# Edits to a minibinder against a DUF2691 family protein

## The starting design

The starting design is a 67-residue minibinder that rests two strands, the adjoining loops and a helix against its target, a DUF2691 family protein from Bacillaceae. All structures and binding outcomes here are computational estimates, and none has been measured.

Target sequence: MSHKRGVLFEIPNGYGRFLLDMLKPVEPADFNWLLADGECYLVENGELSDENLFPQDPQVMTGEAFKKRLEDARYYLIFADLKAFPKDGHPEDVSTYESYMKSSCELIVLTADSSFVTIYCKDQKKLELLYQNAKDCGFKRIEYITDHNDARTGMHV

Starting binder sequence: MSAVRGEKEVELEDGTIVNLPVMPNIILVSLTTKRGPASRTREESRALRAEHAEEIAELAEELEAEA

Structure prediction before any mutation:
């Protein structure tokens, strides 16, 4: 019996609202989000600014504030390390798949090199919706991550 | 608008894939091997870009000239 851990796919190497687009099925406002140090710059009038979408130091953001930032901006997503926790949970970083599964963390979004996205999700129904949503968005090379094919060694970028 | 005008993909001799956005004021690359960056960190990506810095700069220059 194969357990699905997550989904991986490629987004275009460009700017937009790709974080909002990829997370549509899980409703970001339902969680508190641990935001690690990332590289995701605001884009105005087709030009990159020096302003980061997220704070430079790891911080917890309410899901409402997180969703509003994703809705209000356009951004060039390069690296992201985002972890979702239930509202009554205690956000704490996780470094391995084992620690993630033992924690209250429900979802992890990892983005590398502007295009490569990995999302881990404990809720199997939401995971199926994330997979289908990636297809609907036109993202490329969409695959499930399972116990058998997961090559990732750490839950960080 | 969710995406910009496109991207240019080039495979280097060692199998590294360089992907450049068509966005004139940014020279960041999406670097991968044929299997992708399954666990790449920012430090690893920075090191890979430094390893290929001359080739990346030449490709970026080419893209700017074509724009």
């Amino acid at each position: 019996m194969s357990h699905k851990r997550g989904v991986l796919f490629e987004i275009p190497n460009g700017y937009g609202r790709f974080l909002l687009d990829m997370l549509k099925p899980v409703e970001p406002a339902d969680f508190n989000w641990l935001l690690a140090d990332g590289e995701c710059y605001l884009v105005e009038n087709g030009e990159l600014s020096d302003e980061n979408l997220f704070p430079q130091d790891p911080q917890v953001m309410t899901g409402e504030a997180f969703k509003k930032r994703l809705e209000d901006a356009r951004y060039y997503l390069i690296f992201a390390d985002l972890k979702a926790f239930p509202k009554d949970g205690h956000p704490e970083d996780v470094s391995t798949y084992e620690s993630y599964m033992k924690s209250s963390c429900e979802l992890i979004v990892l983005t590398a090199d502007s295009s490569f996205v990995t999302i881990y999700c404990k809720d199997q129904k939401k995971l199926e919706l994330l997979y289908q949503n990636a297809k609907d968005c036109g993202f490329k090379r969409i695959e499930y991550i399972t116990d058998h094919n997961d090559a990732r060694t750490g839950m960080h970028v | 608008m969710s995406a910009v005008r496109g991207e240019k993909e080039v495979e280097l001799e060692d199998g590294t894939i360089v992907n450049l956005p068509v966005m004139p004021n940014i020279i960041l690359v999406s670097l991968t091997t044929k299997r992708g960056p399954a666990s790449r960190t920012r430090e690893e990506s920075r090191a890979l870009r430094a390893e290929h810095a001359e080739e990346i700069a030449e490709l970026a220059e080419e893209l700017e000239a074509e724009a």

At one end of the interface, binder Glu7, Asn19 and Pro21 gather around target Asn13, while binder Met23 and Leu28 lie against target Tyr76. At the other, binder Ser30, Arg40, Ser45 and Arg49 surround target Asp113, and binder Arg42 reaches target Asp37. Each step edits the incumbent, meaning the best design so far.

## Step 1: arginine 42 to tyrosine

Binder Arg42, in the helix, forms a salt bridge and a hydrogen bond with target Asp37 and leans on target Phe79. In the presence of tyrosine, predicted binding appears diminished, and the edit is dropped. The variant cannot be placed reliably on the target. Losing a positive charge beside an acidic loop is a plausible cause.

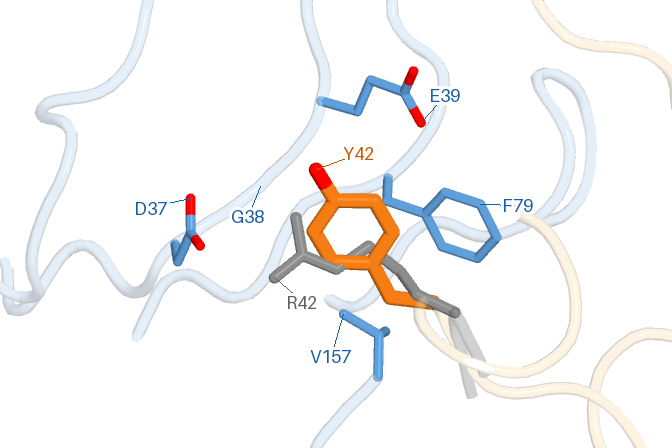
Arginine 42 to tyrosine, with the old side chain in gray, the new one in orange, and target residues including Asp37, Glu39 and Phe79 in blue. Only one of the repeated predictions is pictured each time, with dashes for its possible hydrogen bonds; some don't hold up in repeat predictions, and the text doesn't count them.

## Step 2: leucine 20 to phenylalanine and arginine 40 to leucine

Binder Leu20, in the second strand, grazes target Asn13, and the binder's loop residue Arg40 pairs with target Asp113. Modelling of the two edits gives essentially unaltered binding, so the incumbent stays. Phe20 has no stable target partner, and Leu40 only brushes target Phe79. The binder shifts, bringing its N-terminus against target Tyr15 and Phe18, which may offset the lost salt bridge.

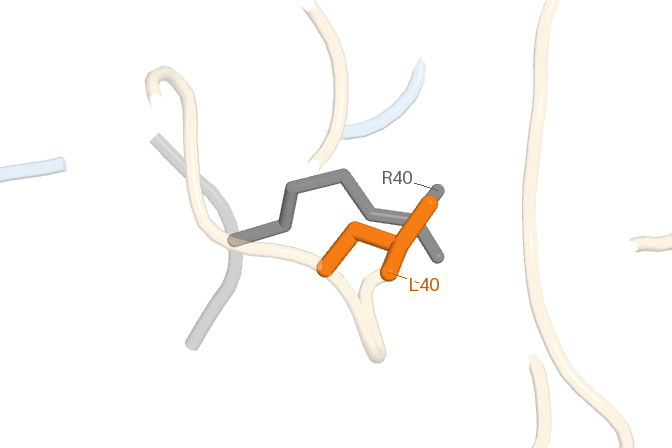
Arginine 40 to leucine, with the old binder overlaid on the new pose and no target residue near enough to draw.

## Step 3: leucine 28 to glutamate

Binder Leu28, in the third strand, lies against target Tyr76 and Ile78. Glutamate is predicted to leave affinity about as it is and is not retained. It keeps contact with Ile78 but sits near the like charge of target Glu39, which gains a salt bridge from binder Arg46. The repulsion and attraction may roughly cancel.

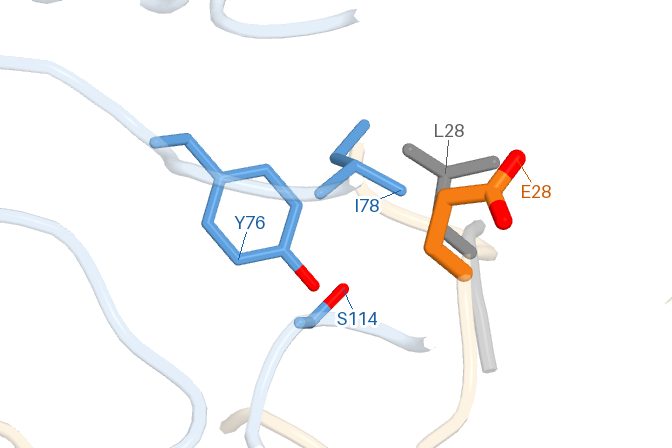
Leucine 28 to glutamate, beside target Tyr76, Ile78 and Ser114.

## Step 4: leucine 20 to glutamine

Binder Leu20 makes only marginal contact with target Asn13. With glutamine in its place, computed binding appears reduced, and the incumbent stands. No dependable bound arrangement emerges. Since phenylalanine is tolerated in step 2, albeit with another edit, a hydrophobic residue here may support the binder's own fold.

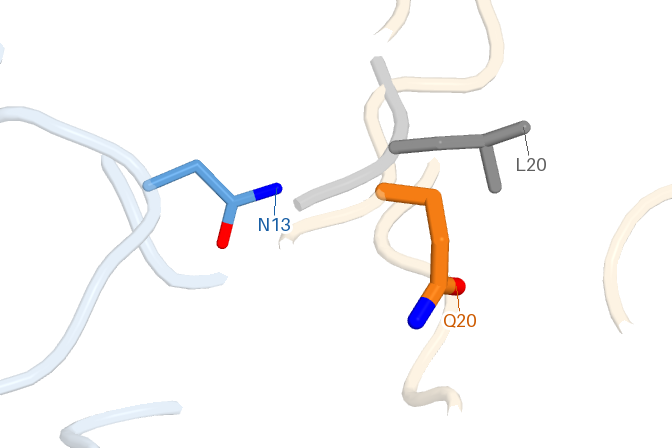
Leucine 20 to glutamine, near target Asn13.

## Step 5: alanine 38 to glutamate

Binder Ala38, in the loop before the helix, just reaches target Arg152. The model returns much the same binding for glutamate, which is not adopted. Glu38 meets target Phe116 and hydrogen-bonds through its backbone to Arg152, while binder Thr41 leaves target Val157. The loop seems to trade contacts without net benefit.

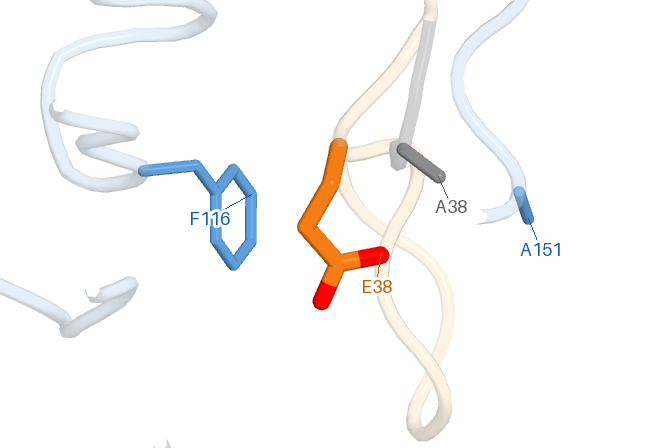
Alanine 38 to glutamate, with target Phe116 and Ala151.

## Step 6: valine 4 to arginine and arginine 42 to aspartate

Binder Val4, in the N-terminal loop, rests on target Tyr15, and binder Arg42 engages target Asp37 and Phe79. Together the edits weaken predicted affinity, and both are discarded. The placement is too uncertain to assign contacts. Repulsion between Asp42 and target Asp37 would fit the preference for positive charge suggested by step 1, although Arg4 may contribute.

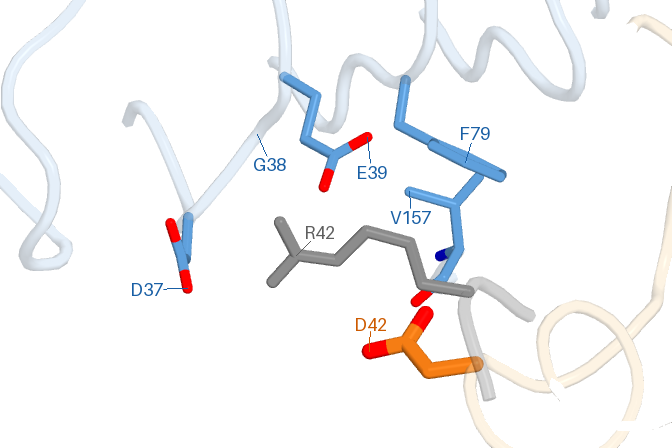
Arginine 42 to aspartate, overlaid on the earlier pose near target Asp37, Glu39 and Phe79.

## Step 7: serine 2 to aspartate

Binder Ser2, near the N-terminus, skims target Tyr15 through Phe18 and Asp21. In the presence of aspartate, modelled binding appears unaffected, and the starting design remains the incumbent. Asp2 forms salt bridges with target Arg17 and Arg74, and binder Met1 gains hydrophobic contacts, while binder Thr41 loses target Val157. Ion pairs on a probably mobile terminus may do little more than repay the cost of ordering it.

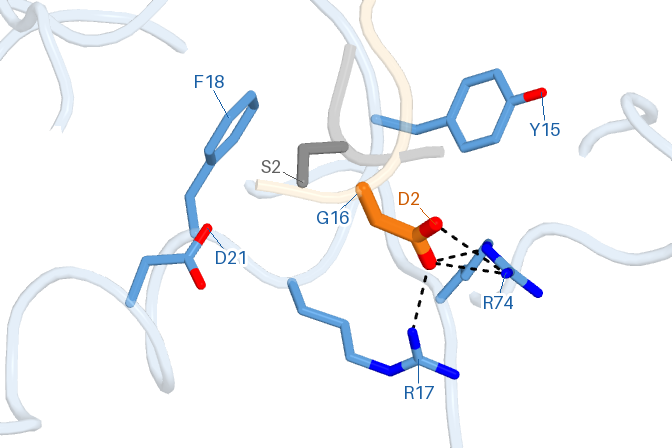
Serine 2 to aspartate, among target residues including Tyr15, Arg17 and Arg74.

## Step 8: proline 21 to lysine

Binder Pro21, in the second strand, sits against target Asn13. Modelling of lysine gives improved binding, and this variant becomes the incumbent.

Lys21 keeps that contact and adds a hydrogen bond to the Asn13 backbone. The binder resettles: its Leu28 gains a backbone hydrogen bond to Asn13 and contact with target Tyr15, and its Ser30 also meets Asn13, while its Asn19 gives up a backbone bond there. Proline restricts the backbone and lacks an amide hydrogen, so its removal may matter as much as the added charge.

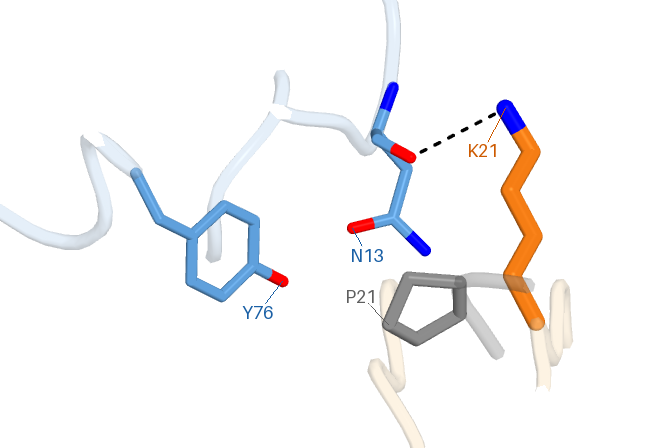
Proline 21 to lysine, with target Asn13 and Tyr76.

## Step 9: serine 39 to histidine

The binder's loop residue Ser39 now lightly touches target Ala112 and Asp113. Histidine leaves expected affinity roughly unchanged and is not kept. It lies against target Ala151 and Arg152, and polar contacts appear elsewhere, including a salt bridge from binder Arg42 to target Glu39. These added contacts do not explain the flat result.

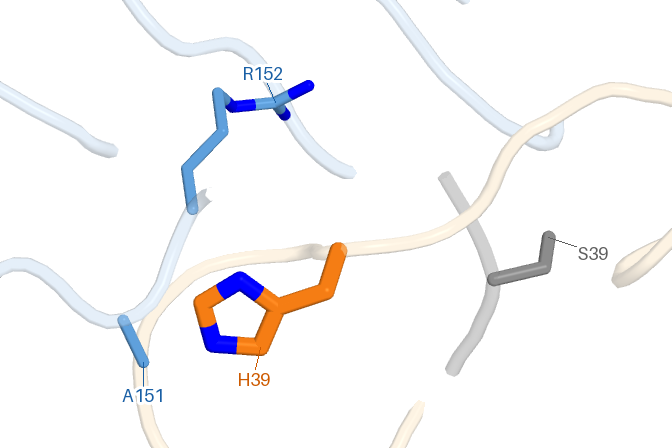
Serine 39 to histidine beside target Ala151 and Arg152, with the old binder overlaid on the new pose.

## Step 10: threonine 32 to arginine and serine 45 to asparagine

Binder Thr32, in the third strand, contacts target Phe116. Binder Ser45, in the helix, touches target Phe79 and hydrogen-bonds to target Asp113. With both edits present, predicted binding appears greatly enhanced, and both join Lys21 in the incumbent.

Arg32 still lies on Phe116 and adds a salt bridge to target Glu10, although it also rests against the like-charged target Arg141. Asn45 preserves the serine's interactions and fits more closely against Asp113. Binder Arg42 gains bonds to target Gly38 and Glu39, while binder Thr33 loses a backbone bond to Arg141. Arginine's ability to span an aromatic ring and reach an acid is a likely factor, but this step cannot separate the two edits.

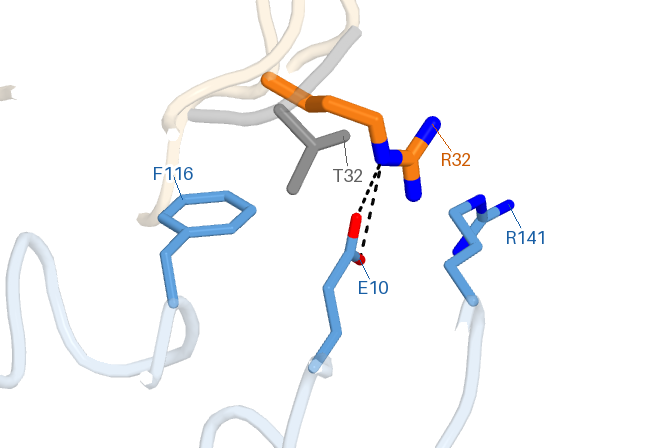
Threonine 32 to arginine, with target Glu10, Phe116 and Arg141.

## Step 11: leucine 28 to isoleucine and serine 30 to aspartate

Binder Leu28 bonds through its backbone to target Asn13 and nestles against target Tyr15 and Tyr76. On the same strand, Ser30 touches Asn13 and hydrogen-bonds to target Ser115 and the Asp113 backbone. The model reports severely impaired binding for the pair, and the incumbent is unchanged.

The binder slides, taking Ile28 to target Tyr41 and Leu48, and its Asn19 and Lys21 lose their bonds to Asn13. Asp30 bonds to target Tyr76 and Ser114 but lies close to the negative Asp113. Charge repulsion, isoleucine's branching near the backbone, or both may displace the strand.

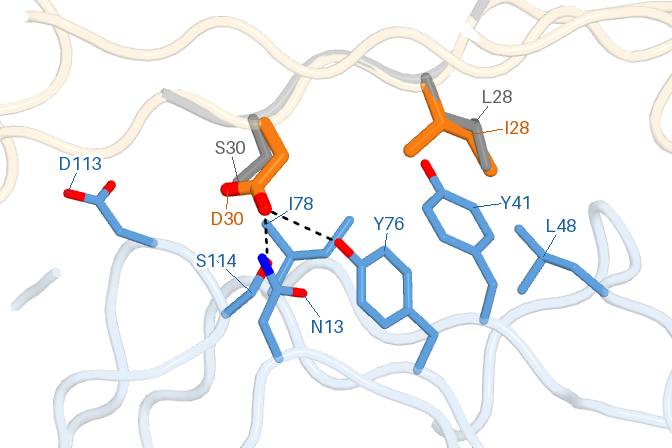
Serine 30 to aspartate and leucine 28 to isoleucine, with the old binder overlaid on the new pose among target residues including Asn13, Tyr41, Leu48 and Asp113.

## Step 12: leucine 28 to lysine and serine 39 to aspartate

Binder Leu28 sits among target Asn13, Tyr15 and Tyr76, and binder Ser39 now rests on target Arg152. These edits sharply weaken computed affinity, and neither is carried forward. The model finds no trustworthy placement. Putting a charge between the tyrosines could be costly, as could an acid in the loop near target Asp113, but neither effect is isolated.

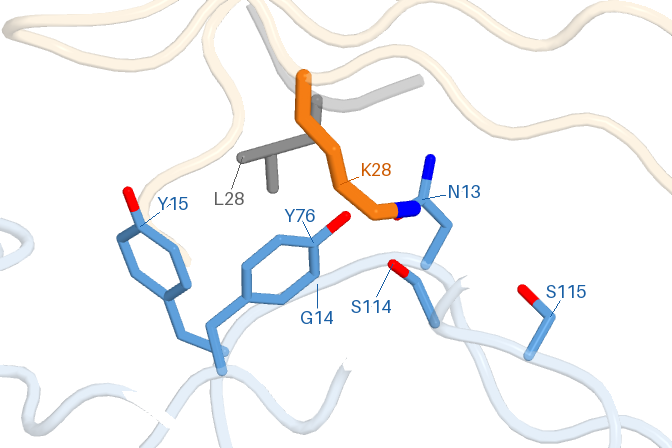
Leucine 28 to lysine, overlaid on the earlier pose near target Asn13, Tyr15 and Tyr76.

## Step 13: alanine 38 to aspartate and arginine 49 to histidine

The backbone of binder Ala38 hydrogen-bonds to target Arg152, and binder Arg49, in the helix, forms a salt bridge with target Asp113. In the presence of the two edits, modelled binding appears enhanced, and the variant becomes the incumbent.

Asp38 lies against target Phe116 and no longer bonds to Arg152, while His49 both touches and hydrogen-bonds to Asp113. A compact partner may suit an aspartate that also pairs with binder Arg40. Glutamate at position 38 reaches Phe116 without benefit in step 5, but that is a different residue in an earlier design, so the credit remains undivided.

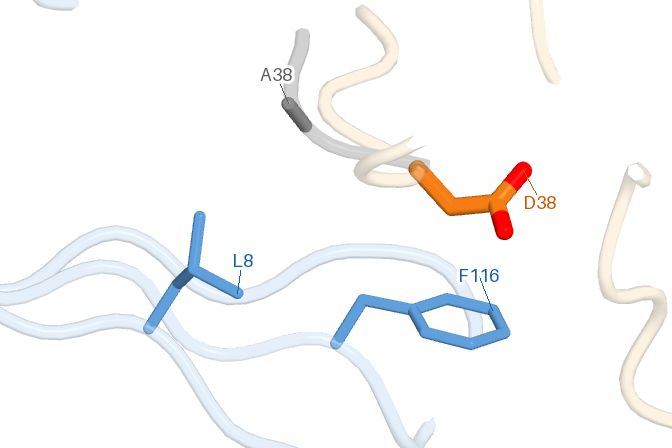
Alanine 38 to aspartate, with target Leu8 and Phe116.

## Step 14: leucine 28 to alanine

Binder Leu28 retains its backbone bond to target Asn13 and its fit against Asn13, Tyr15 and Tyr76. Modelling of alanine gives impaired binding, so leucine stays. Ala28 keeps the hydrogen bond and the Tyr76 contact but no longer fills the space against Asn13 and Tyr15. New contacts from binder Met23 and Asn25 apparently do not replace the missing hydrophobic bulk.

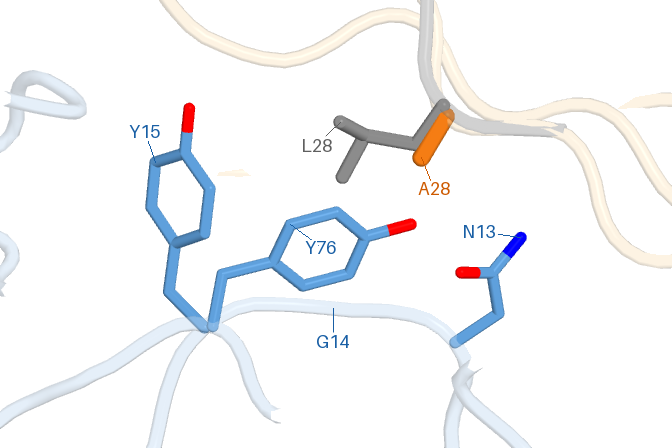
Leucine 28 to alanine, with target Asn13, Gly14, Tyr15 and Tyr76.

## Step 15: leucine 31 to isoleucine and arginine 32 to glycine

In the binder's third strand, Leu31 makes a backbone hydrogen bond to target Asp113, and Arg32 engages target Glu10, Phe116 and Arg141. The edits greatly lower predicted affinity and are set aside. Ile31 keeps its bond, whereas Gly32 loses the salt bridge and scarcely reaches Phe116. Binder Thr41 also leaves target Val157. The contacts point toward the glycine, which may additionally loosen the strand, though it is not tested alone.

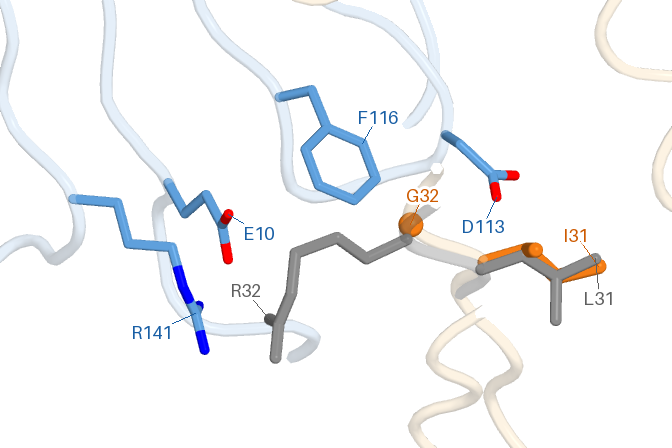
Arginine 32 to glycine and leucine 31 to isoleucine, with target Glu10, Asp113, Phe116 and Arg141.

## Step 16: lysine 21 to leucine and arginine 32 to methionine

Binder Lys21 hydrogen-bonds to the backbone of target Asn13, and binder Arg32 pairs with target Glu10. With both replaced, computed binding appears greatly diminished, and the incumbent holds. Leu21 only grazes target Asn13 and Gly14. Met32 still covers target Phe116 and Arg141 but cannot form the salt bridge. Hydrophobic contact seems a poor substitute for these polar links, although the share of each is unknown.

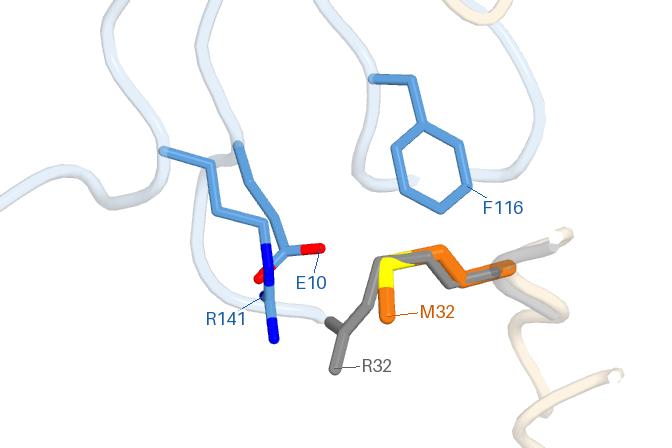
Arginine 32 to methionine, with target Glu10, Phe116 and Arg141.

## The final design

The best design is the incumbent from step 13. It carries proline 21 to lysine, threonine 32 to arginine, alanine 38 to aspartate, serine 45 to asparagine and arginine 49 to histidine. Its predicted binding is far better than that of the starting design, and its interface is modelled with confidence.

Final binder sequence: MSAVRGEKEVELEDGTIVNLKVMPNIILVSLRTKRGPDSRTREENRALHAEHAEEIAELAEELEAEA

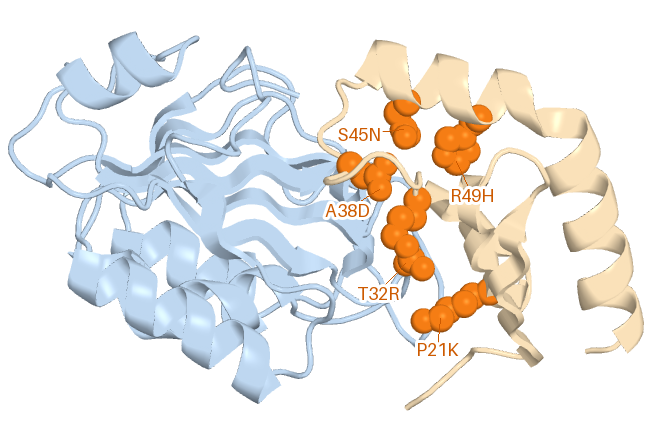
The whole final complex, with the target in pale blue, the binder in pale orange and the side chains that differ from the start as orange spheres.

## What this target wants from a binder

The predictions favor a strand held by backbone hydrogen bonds to target Asn13 and Asp113. Along it, they favor leucine at binder position 28 against target Tyr15 and Tyr76, a small neutral hydrogen-bonding residue at 30, and arginine at 32 reaching across target Phe116 to Glu10. Lysine at 21 on the neighboring strand adds a further link to Asn13.

In the binder's helix, they favor arginine at 42 facing target Asp37 and Glu39, with asparagine at 45 and histidine at 49 bonding to Asp113. The evidence for positions 30, 32, 45 and 49, and for aspartate at 38, comes from paired edits.

The predictions argue against removing the positive charge at binder positions 32 or 42, shrinking Leu28, making position 20 polar and, more tentatively, placing an acid beside target Asp113. Extra contacts from the binder's N-terminus or position 39 bring no expected gain.